Sequence changes in a minibinder designed against a DUF5753 domain-containing protein

The target was a DUF5753 domain-containing protein from Actinospica acidithermotolerans.

Target sequence: MVHTVRLVGADVSLIRLHRSGSNPSRWRQEHLEVVLDSSDLFAELCGGCGLPMLERIDPYGSLMLSSAEMDQFVTELSGLRQREKARFSGELFDRIEQLARRCSADSDLQLRIDGD

Starting minibinder sequence: MSERERRLLRRFYELALEVIENGSEDSLERLYAAARAVLEAAGESSSEAEKRRRRQHFRNFRDILAVDNPVNKEFYLARVRRWMRRLD

This is the structural model for those sequences.
């Protein structure tokens, strides 16, 4: 990391999307559970990680991933966990993976990853 | 960040906590005005990249009244408190 004055987090939410009407921008998003990246570690590890889905996480925006995308997400997360084993808290990884697996099991759910 | 921008941003976060706790249209209008004041202060001394990051940061609050469950409320509270702590 070249510039270290401020770190940003990447908080992970399990979302139920309530579709009403024809305008997706007006659909309500219900947070079912949240994993807060309180130490900014997840965001730091995803930045420049070389993994195509995890690199899409925007430290200053939001990324929505569908239930269908969860197989790739879990695979990339497992790879990142193995590569960064000395730095990565097992608890943080386990909680994020748990949300992803719930999302995978229910097509009405999405995973939302919010930067600062 | 200038001292003026820091003070305005702290005020913005304080109003955001108020809106999350007690949301009303009056509180929301004050919140938007506070955000604009921060952007004006930032525009005087910040790079274009910093200004863009600030605008994107304020987008985190566009749905603040559209979310009405306890999990989402706690999510927004936790994020705002983290950001206020980082001002110190």
């Amino acid at each position: 990391m070249v510039h270290t004055v401020r770190l940003v987090g990447a908080d992970v939410s399990l979302i139920r999307l309530h579709r009403s009407g024809s305008n997706p921008s007006r659909w309500r998003q219900e947070h079912l559970e949240v994993v807060l990246d309180s130490s900014d570690l997840f965001a730091e590890l995803c930045g420049g990680c070389g993994l195509p889905m995890l690199e899409r996480i925007d430290p200053y925006g939001s990324l929505m991933l569908s239930s269908a995308e969860m197989d790739q997400f879990v695979t990339e997360l497992s790879g990142l966990r193995q590569r960064e084993k000395a730095r990565f808290s097992g608890e943080l990884f386990d909680r994020i993976e748990q949300l992803a697996r719930r999302c995978s099991a229910d097509s009405d759910l999405q995973l939302r990853i919010d930067g600062d | 960040m200038s001292e003026r921008e820091r003070r305005l941003l702290r005020r913005f976060y304080e109003l955001a906590l108020e809106v999350i706790e007690n949301g009303s249209e009056d509180s929301l209008e004050r919140l938007y005005a506070a955000a604009r004041a921060v952007l004006e202060a930032a525009g005087e001394s910040s790079s274009e990249a910093e200004k863009r990051r600030r605008r994107q940061h304020f987008r985190n609050f566009r749905d603040i009244l559209a979310v009405d469950n306890p999990v989402n409320k706690e999510f927004y509270l936790a994020r705002v408190r983290r950001w206020m702590r980082r001002l110190d």

All structures and changes in binding described here came from computer prediction, and none was measured in the laboratory.

The first trial made two mutations in the binder, Q56E and R82V. Q56, in helix 3, had rested against the target's Y60, and R82, in helix 4, had formed a salt bridge with the target's D11. Computed binding went down sharply, and the starting design remained the incumbent, or best design so far. The variant could not be placed reliably on the target. Removing a positive charge while adding a negative one may have been costly beside an acidic surface.

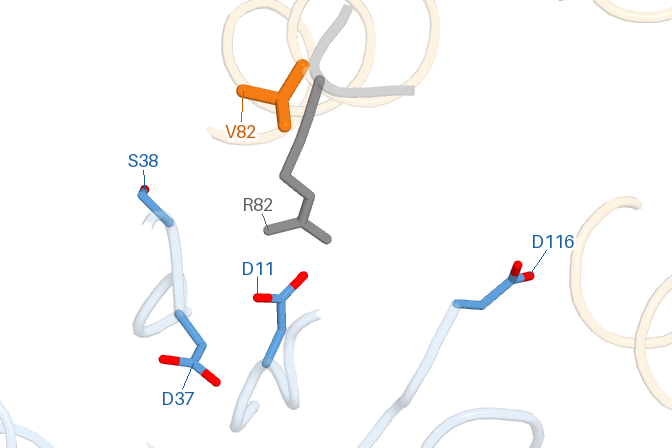
R82V is shown with target residues D11, D37, S38 and D116, with the old side chain in gray, the new one in orange and the target's residues in blue. Only one of the repeated predictions is pictured each time, with dashes for its possible hydrogen bonds; only those that persist from model to model count as bonds in the text.

The second trial combined N69D and W83F. The binder's N69, in the loop preceding helix 4, had only grazed the target's E30 and H31, while W83, in helix 4, had packed against and hydrogen-bonded to the target's D116. The variant outperformed the starting design in silico and became the incumbent. D69 hydrogen-bonded to the backbone of H31, a role well suited to a short carboxylate, and F83 still packed on D116, suggesting that the indole hydrogen bond was dispensable. The binder's D63 also gained a salt bridge with the target's R112, although the binder's R62 drew near that same positive charge. Neither mutation could be credited alone.

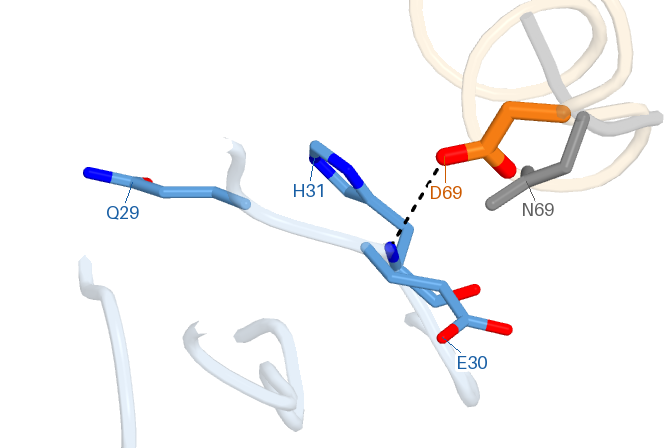
N69D is shown with target residues Q29, E30 and H31.

In the third trial, R53V and N60L altered helix 3, where R53 had lain against the target's Y60 and N60 had hydrogen-bonded to the backbone of the target's D116. Computed binding fell steeply, and the incumbent stood. No dependable binding arrangement emerged. A leucine side chain cannot form the hydrogen bond of an amide, and valine has far less reach than arginine, so either change could have loosened this helix from the target.

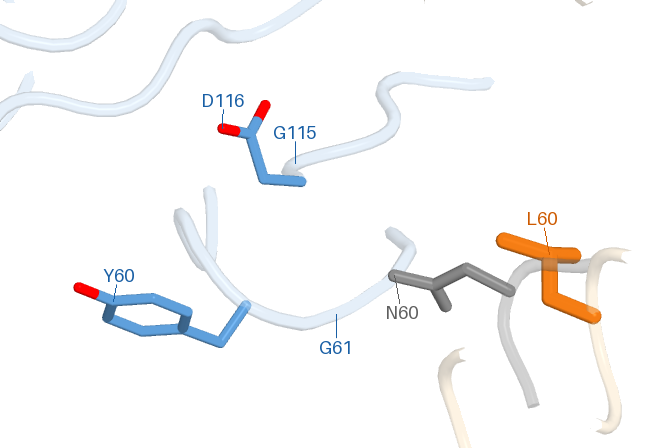
N60L is shown with target residues Y60, G61, G115 and D116.

The fourth trial introduced H57F, D69E, R79Y and R86Q. H57, in helix 3, had packed on the target's D116, and D69 had bonded to the H31 backbone. In helix 4, R79 had paired with the target's D11 and hydrogen-bonded to its G115 backbone, while R86 had formed salt bridges with its D40 and D116. This variant underperformed badly in silico and was discarded. Its position on the target was uncertain, but the loss of two arginines facing aspartates offered a plausible cause.

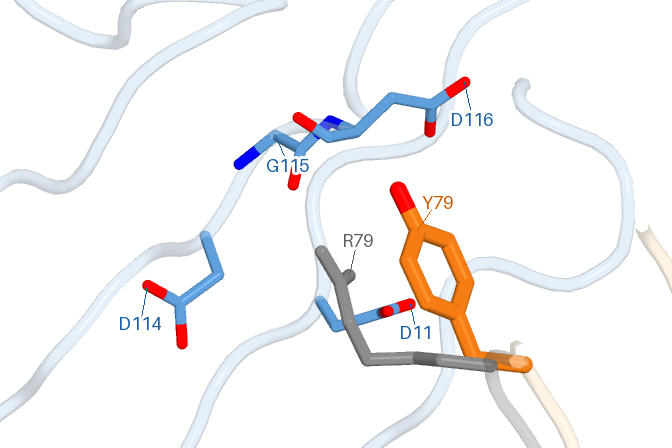
R79Y is shown with target residues D11, D114, G115 and D116, with the variant laid onto the earlier design's pose.

The fifth trial changed helix 3 through R53Q, H57F, N60I and D63S. The original residues had contacted the target's Y60, D116, the D116 backbone and R112, respectively. Computed binding again went down by a wide margin, leaving the incumbent in place. No convincing complex was predicted. Isoleucine could not retain the hydrogen bond, nor serine the salt bridge, though the four effects could not be separated.

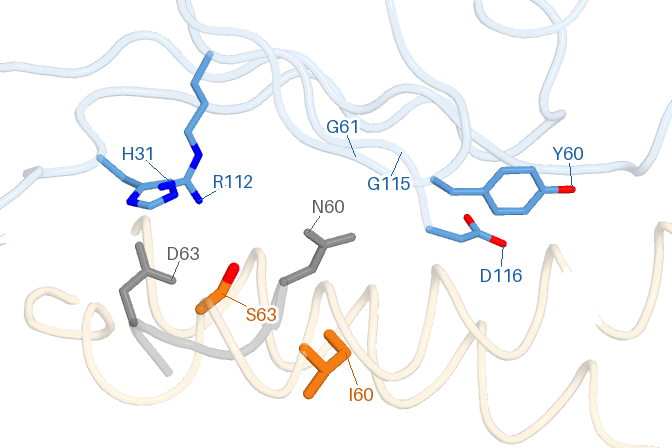
N60I and D63S are shown with target residues H31, Y60, G61, R112, G115 and D116, with the variant laid onto the earlier design's pose.

The sixth trial paired N60L with R79Y, replacing the binder residues that had bonded to the target's backbone at D116 and G115, with R79 also bridging to D11. The pair greatly underperformed the incumbent in silico and was dropped. It too lacked a reliable placement. Polar contacts with the end of the target chain appeared to matter, although neither mutation was tested alone.

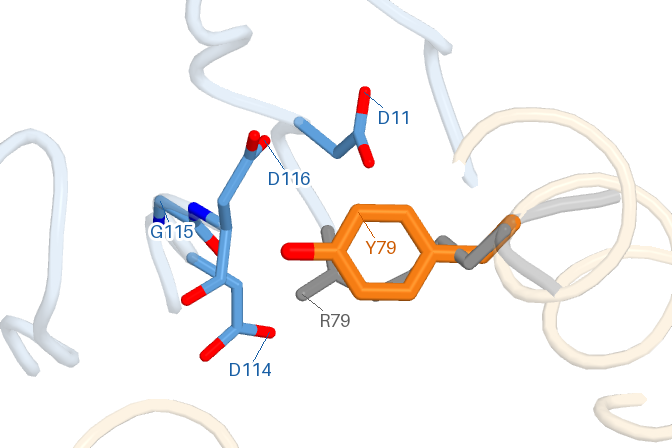
R79Y is shown with target residues D11, D114, G115 and D116, with the variant laid onto the earlier design's pose.

The seventh trial comprised Y32R, Q56N, N72G and F75Y. The binder's Y32, in helix 2, had made no lasting target contact, and Q56 had lain against the target's G61. In helix 4, N72 had packed on and hydrogen-bonded to the target's H31, and F75 had packed on its D11, H31, V34 and D114. Computed binding went up, and all four mutations were carried forward. Y75 packed on D11, V34 and L36 and hydrogen-bonded to D114, while N56 met the target's Y60. G72 scarcely reached H31, and R32 remained out of contact. In the binder's loop, D68 formed a salt bridge with the target's R28, and D69 packed on E30. Tyrosine plausibly suited a site with both nonpolar and acidic neighbours, and glycine may have let the loop settle closer, but no single cause was isolated.

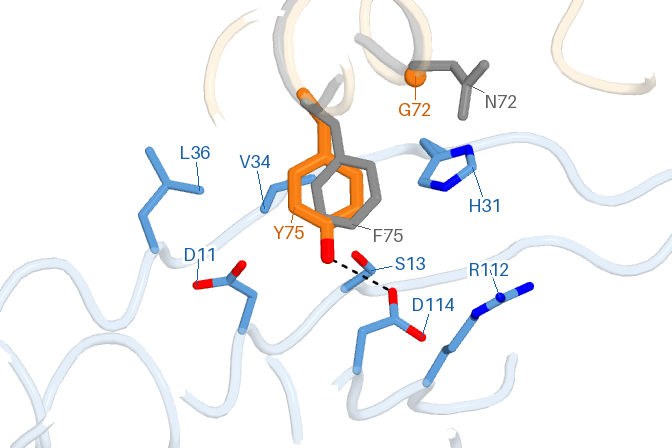
F75Y and N72G are shown with target residues D11, S13, H31, V34, L36, R112 and D114.

The eighth trial tested N56Q, Y76F, R79H and R86P. N56 had packed on the target's Y60, and Y76, in helix 4, had brushed its H31 and R112. R79 had engaged D11 and G115, and R86 had engaged D40 and D116. The variant underperformed in silico, so the incumbent was kept. The binder shifted, leaving Q56 only faintly touching the target's S25 and Q29, and F76 and P86 without stable contacts. H79 hydrogen-bonded to D11 and packed on D116, which probably did not make up for the lost salt bridges. Proline may also have disturbed the end of the helix.

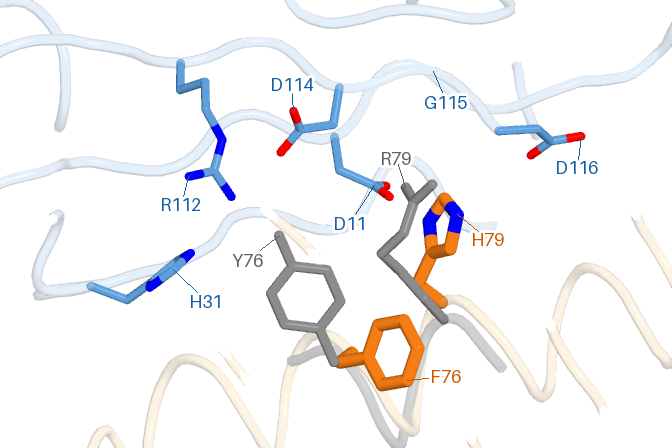
R79H and Y76F are shown with target residues D11, H31, R112, D114, G115 and D116.

The ninth trial made A78L and R82A in helix 4, where A78 had lightly touched the target's L36 and R82 had paired with D11. Computed binding went down, and neither mutation was retained. The larger L78 still only skimmed L36, and A82 lost contact with the target. The salt bridges from the binder's R79 to D11 and R86 to D40 also disappeared, suggesting that the three arginines worked as a group.

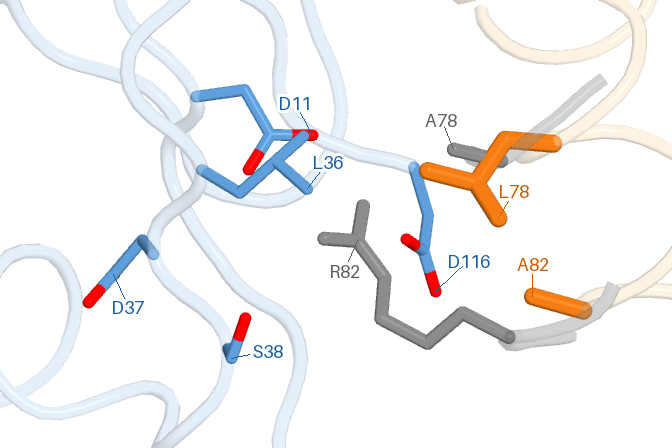
R82A and A78L are shown with target residues D11, L36, D37, S38 and D116.

In the tenth trial, D68N neutralized the loop residue paired with the target's R28, and G72N restored asparagine where glycine had hardly touched H31. The result was a large fall in computed binding, and the incumbent stayed. N68 made no stable contact. N72 hydrogen-bonded to the target's backbone at Q29 and H31, while D69 gave up its H31 backbone bond and paired with R28 instead. The binder's D63 lost its bridge to R112. Since earlier incumbents had carried N72, the cost may have lain in this rearrangement of the loop contacts.

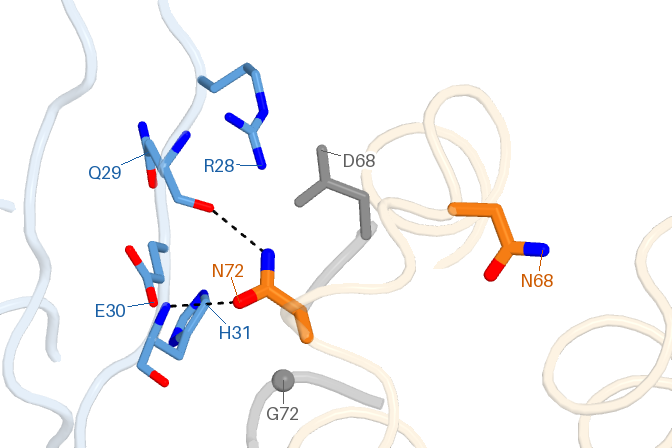
G72N and D68N are shown with target residues R28, Q29, E30 and H31.

The eleventh trial coupled D68N with A78G, altering the binder's partner for R28 and its marginal contact with L36. This design underperformed the incumbent in silico and was set aside. N68 only grazed R28, and G78 no longer reached the target. The recurrence of D68N suggested a need for negative charge there, although glycine could also have weakened helix 4.

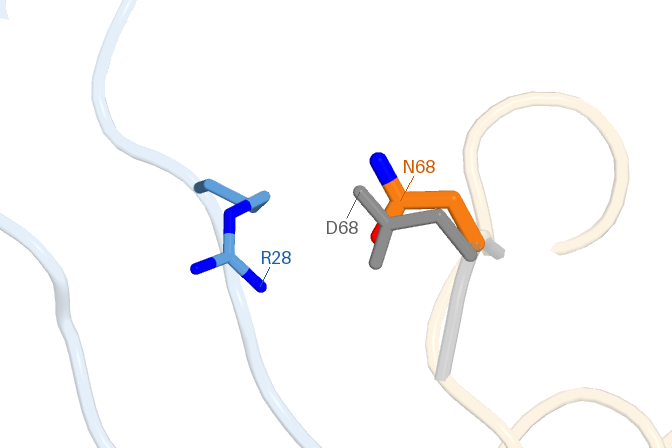
D68N is shown with target residue R28.

The twelfth trial applied D69E and R86Q. D69 had packed on the target's E30 and H31 and hydrogen-bonded to H31, including its backbone, while R86 had bridged to D40 and D116. Computed binding dropped markedly, and the variant was rejected. E69 preserved the contacts of the aspartate, but Q86 merely brushed the target's R6, L7 and D116. The binder also moved, losing the packing of N56 on Y60 and of D68 on R28. The missing salt bridges were the more evident explanation, though the longer glutamate might have contributed to the shift.

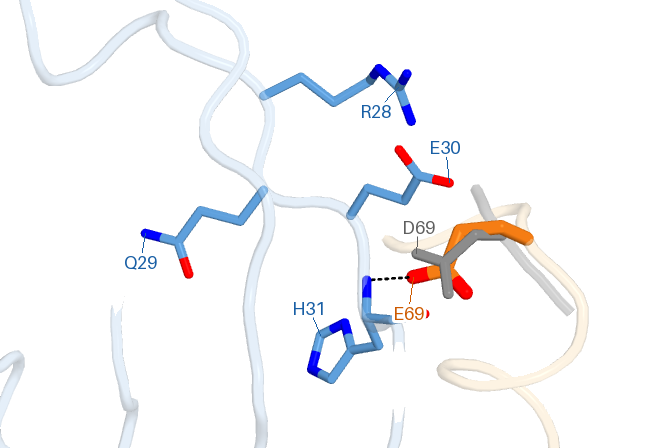
D69E is shown with target residues R28, Q29, E30 and H31.

The thirteenth trial placed leucines in helix 4 through G72L and R82L, at sites that had barely reached the target's H31 and paired with its D11, respectively. In silico, the variant underperformed severely, and the incumbent was unchanged. It found no well-defined position on the target. Leucine may have crowded H31 at the first site and could offer no charge at the second.

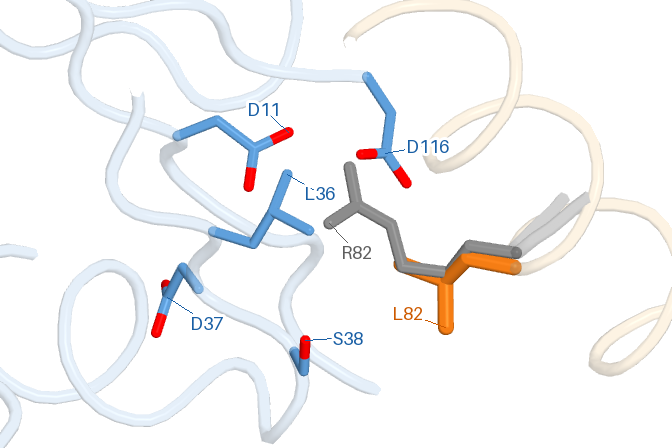
R82L is shown with target residues D11, L36, D37, S38 and D116, with the variant laid onto the earlier design's pose.

The fourteenth trial combined R53A, N56Q, D68N and Y75P. R53 and N56 had packed on the target's Y60, D68 had paired with R28, and Y75 had lain against D11, V34 and L36 while bonding to D114. Computed binding went far down, and none of the mutations was kept. The predicted complex was too uncertain to interpret. Proline probably distorted helix 4 as well as removing the ring, while the other changes put separate contacts at risk.

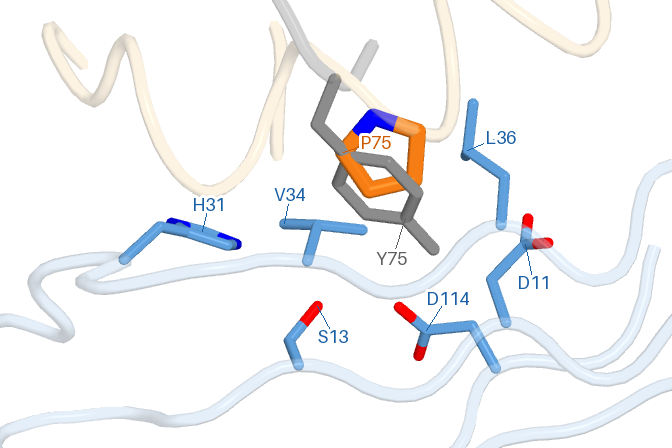
Y75P is shown with target residues D11, S13, H31, V34, L36 and D114, with the variant laid onto the earlier design's pose.

The fifteenth trial introduced D69L and Y75L, replacing the binder's hydrogen-bonding partners for the target's H31 and D114. It underperformed heavily in silico, and the incumbent held. No trustworthy placement was obtained. Leucine is well tolerated in helices, so the result hinted that nonpolar bulk was insufficient at one or both sites.

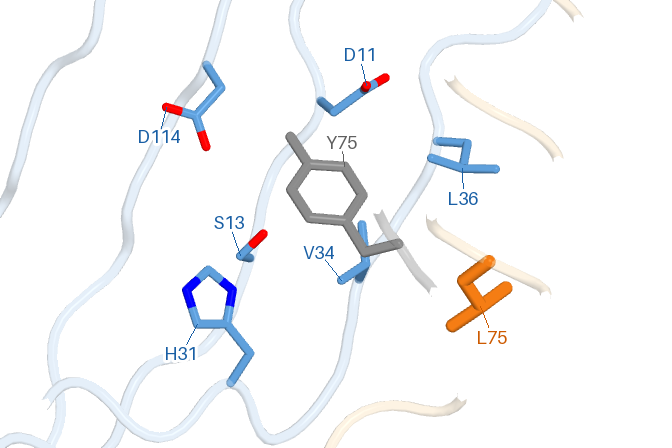
Y75L is shown with target residues D11, S13, H31, V34, L36 and D114.

The sixteenth trial made R82K and R86Y, changing the arginines that had paired with the target's D11 and with its D40 and D116. Computed binding went down, and both arginines were retained. K82 only grazed the target's L7 and D116, and Y86 only L7. Lysine kept the charge without keeping the salt bridge, which suggested that the reach and broad guanidinium group of arginine mattered, although the change at position 86 confounded the comparison.

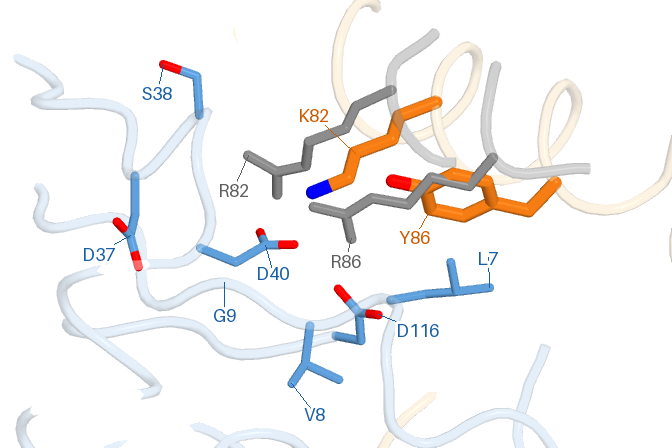
R82K and R86Y are shown with target residues L7, V8, G9, D37, S38, D40 and D116.

The seventeenth trial comprised N56V, N60H, D69H and G72K. N56 had touched the target's Y60, N60 had bonded to the D116 backbone, D69 had bonded to H31, and G72 had been just within reach of H31. A steep decline in computed binding left the incumbent in place. Without a credible complex, the cause remained unclear, though larger side chains may have fitted poorly close to the target's backbone.

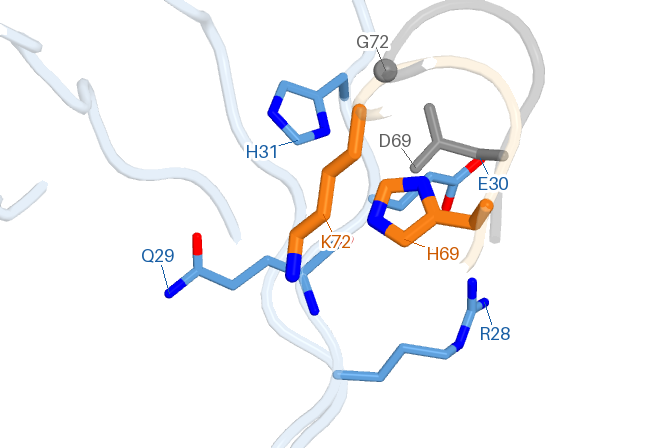
D69H and G72K are shown with target residues R28, Q29, E30 and H31, with the variant laid onto the earlier design's pose.

The eighteenth trial joined E29A with H57R. The binder's E29, in helix 2, had made no lasting target contact, whereas H57 had packed on the target's D116. The variant outperformed the incumbent in silico and replaced it. Neither new residue touched the target consistently, so their own contacts did not explain the gain. Elsewhere in helix 3, R53 hydrogen-bonded to the target's Y60, N56 packed on G61 and R59 packed on S62. A small adjustment of this helix, or the more positive net charge, may have helped.

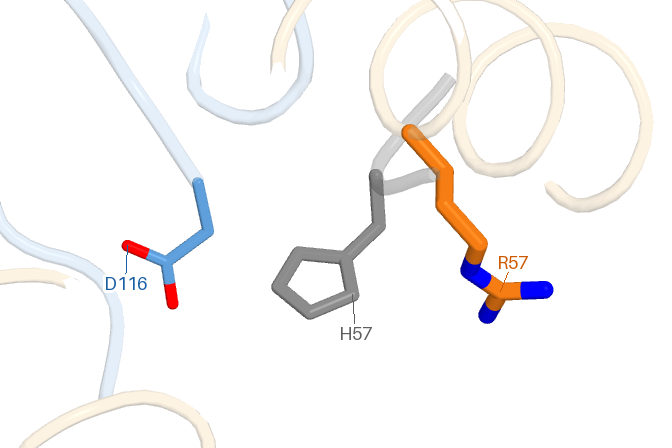
H57R is shown with target residue D116.

This design was the best overall. It carried E29A, Y32R, Q56N, H57R, N69D, N72G, F75Y and W83F, far outperformed the starting design in silico, and had a confidently predicted interface.

Final minibinder sequence: MSERERRLLRRFYELALEVIENGSEDSLARLRAAARAVLEAAGESSSEAEKRRRRNRFRNFRDILAVDDPVGKEYYLARVRRFMRRLD

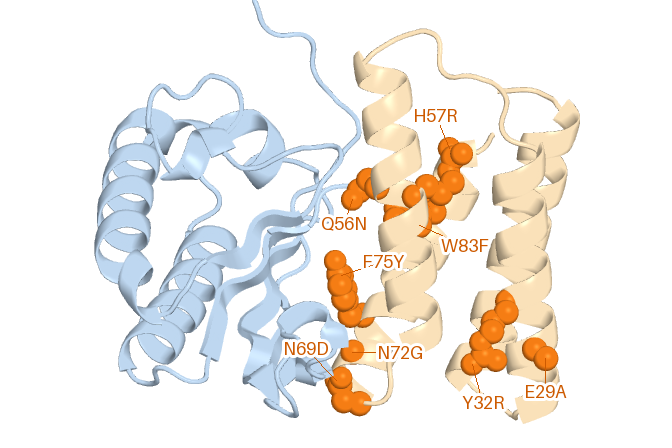
The whole final complex is shown with the target in pale blue, the binder in pale orange and the side chains that differ from the start as orange spheres.

Because mutations were always made in groups, the preferences at individual positions remained inferences. The predictions most consistently favored arginines at binder positions 79, 82 and 86, facing the target's acidic D11, D40 and D116. Beside them, they favored phenylalanine at 83 against D116 and tyrosine at 75, whose ring packed on V34 and L36 and which, in the final design, hydrogen-bonded to D11. In and after the loop, they favored aspartate at 68 for the target's R28, aspartate at 69 for H31 and its backbone, and glycine at 72, with V71 resting on the target's H31, L32 and E33.

Along helix 3, the favored design placed R52 against the target's D58 and Y60, R53 and N56 around Y60, and D63 opposite R112. N56 also bonded to the D116 backbone, as the binder's N60 had done earlier, and every variant that replaced N60 lost computed binding. The predictions disfavored combinations that removed the helix 4 arginines, neutralized D68, put proline in helix 4, added bulk at 72, or exchanged short hydrogen-bonding residues for nonpolar ones.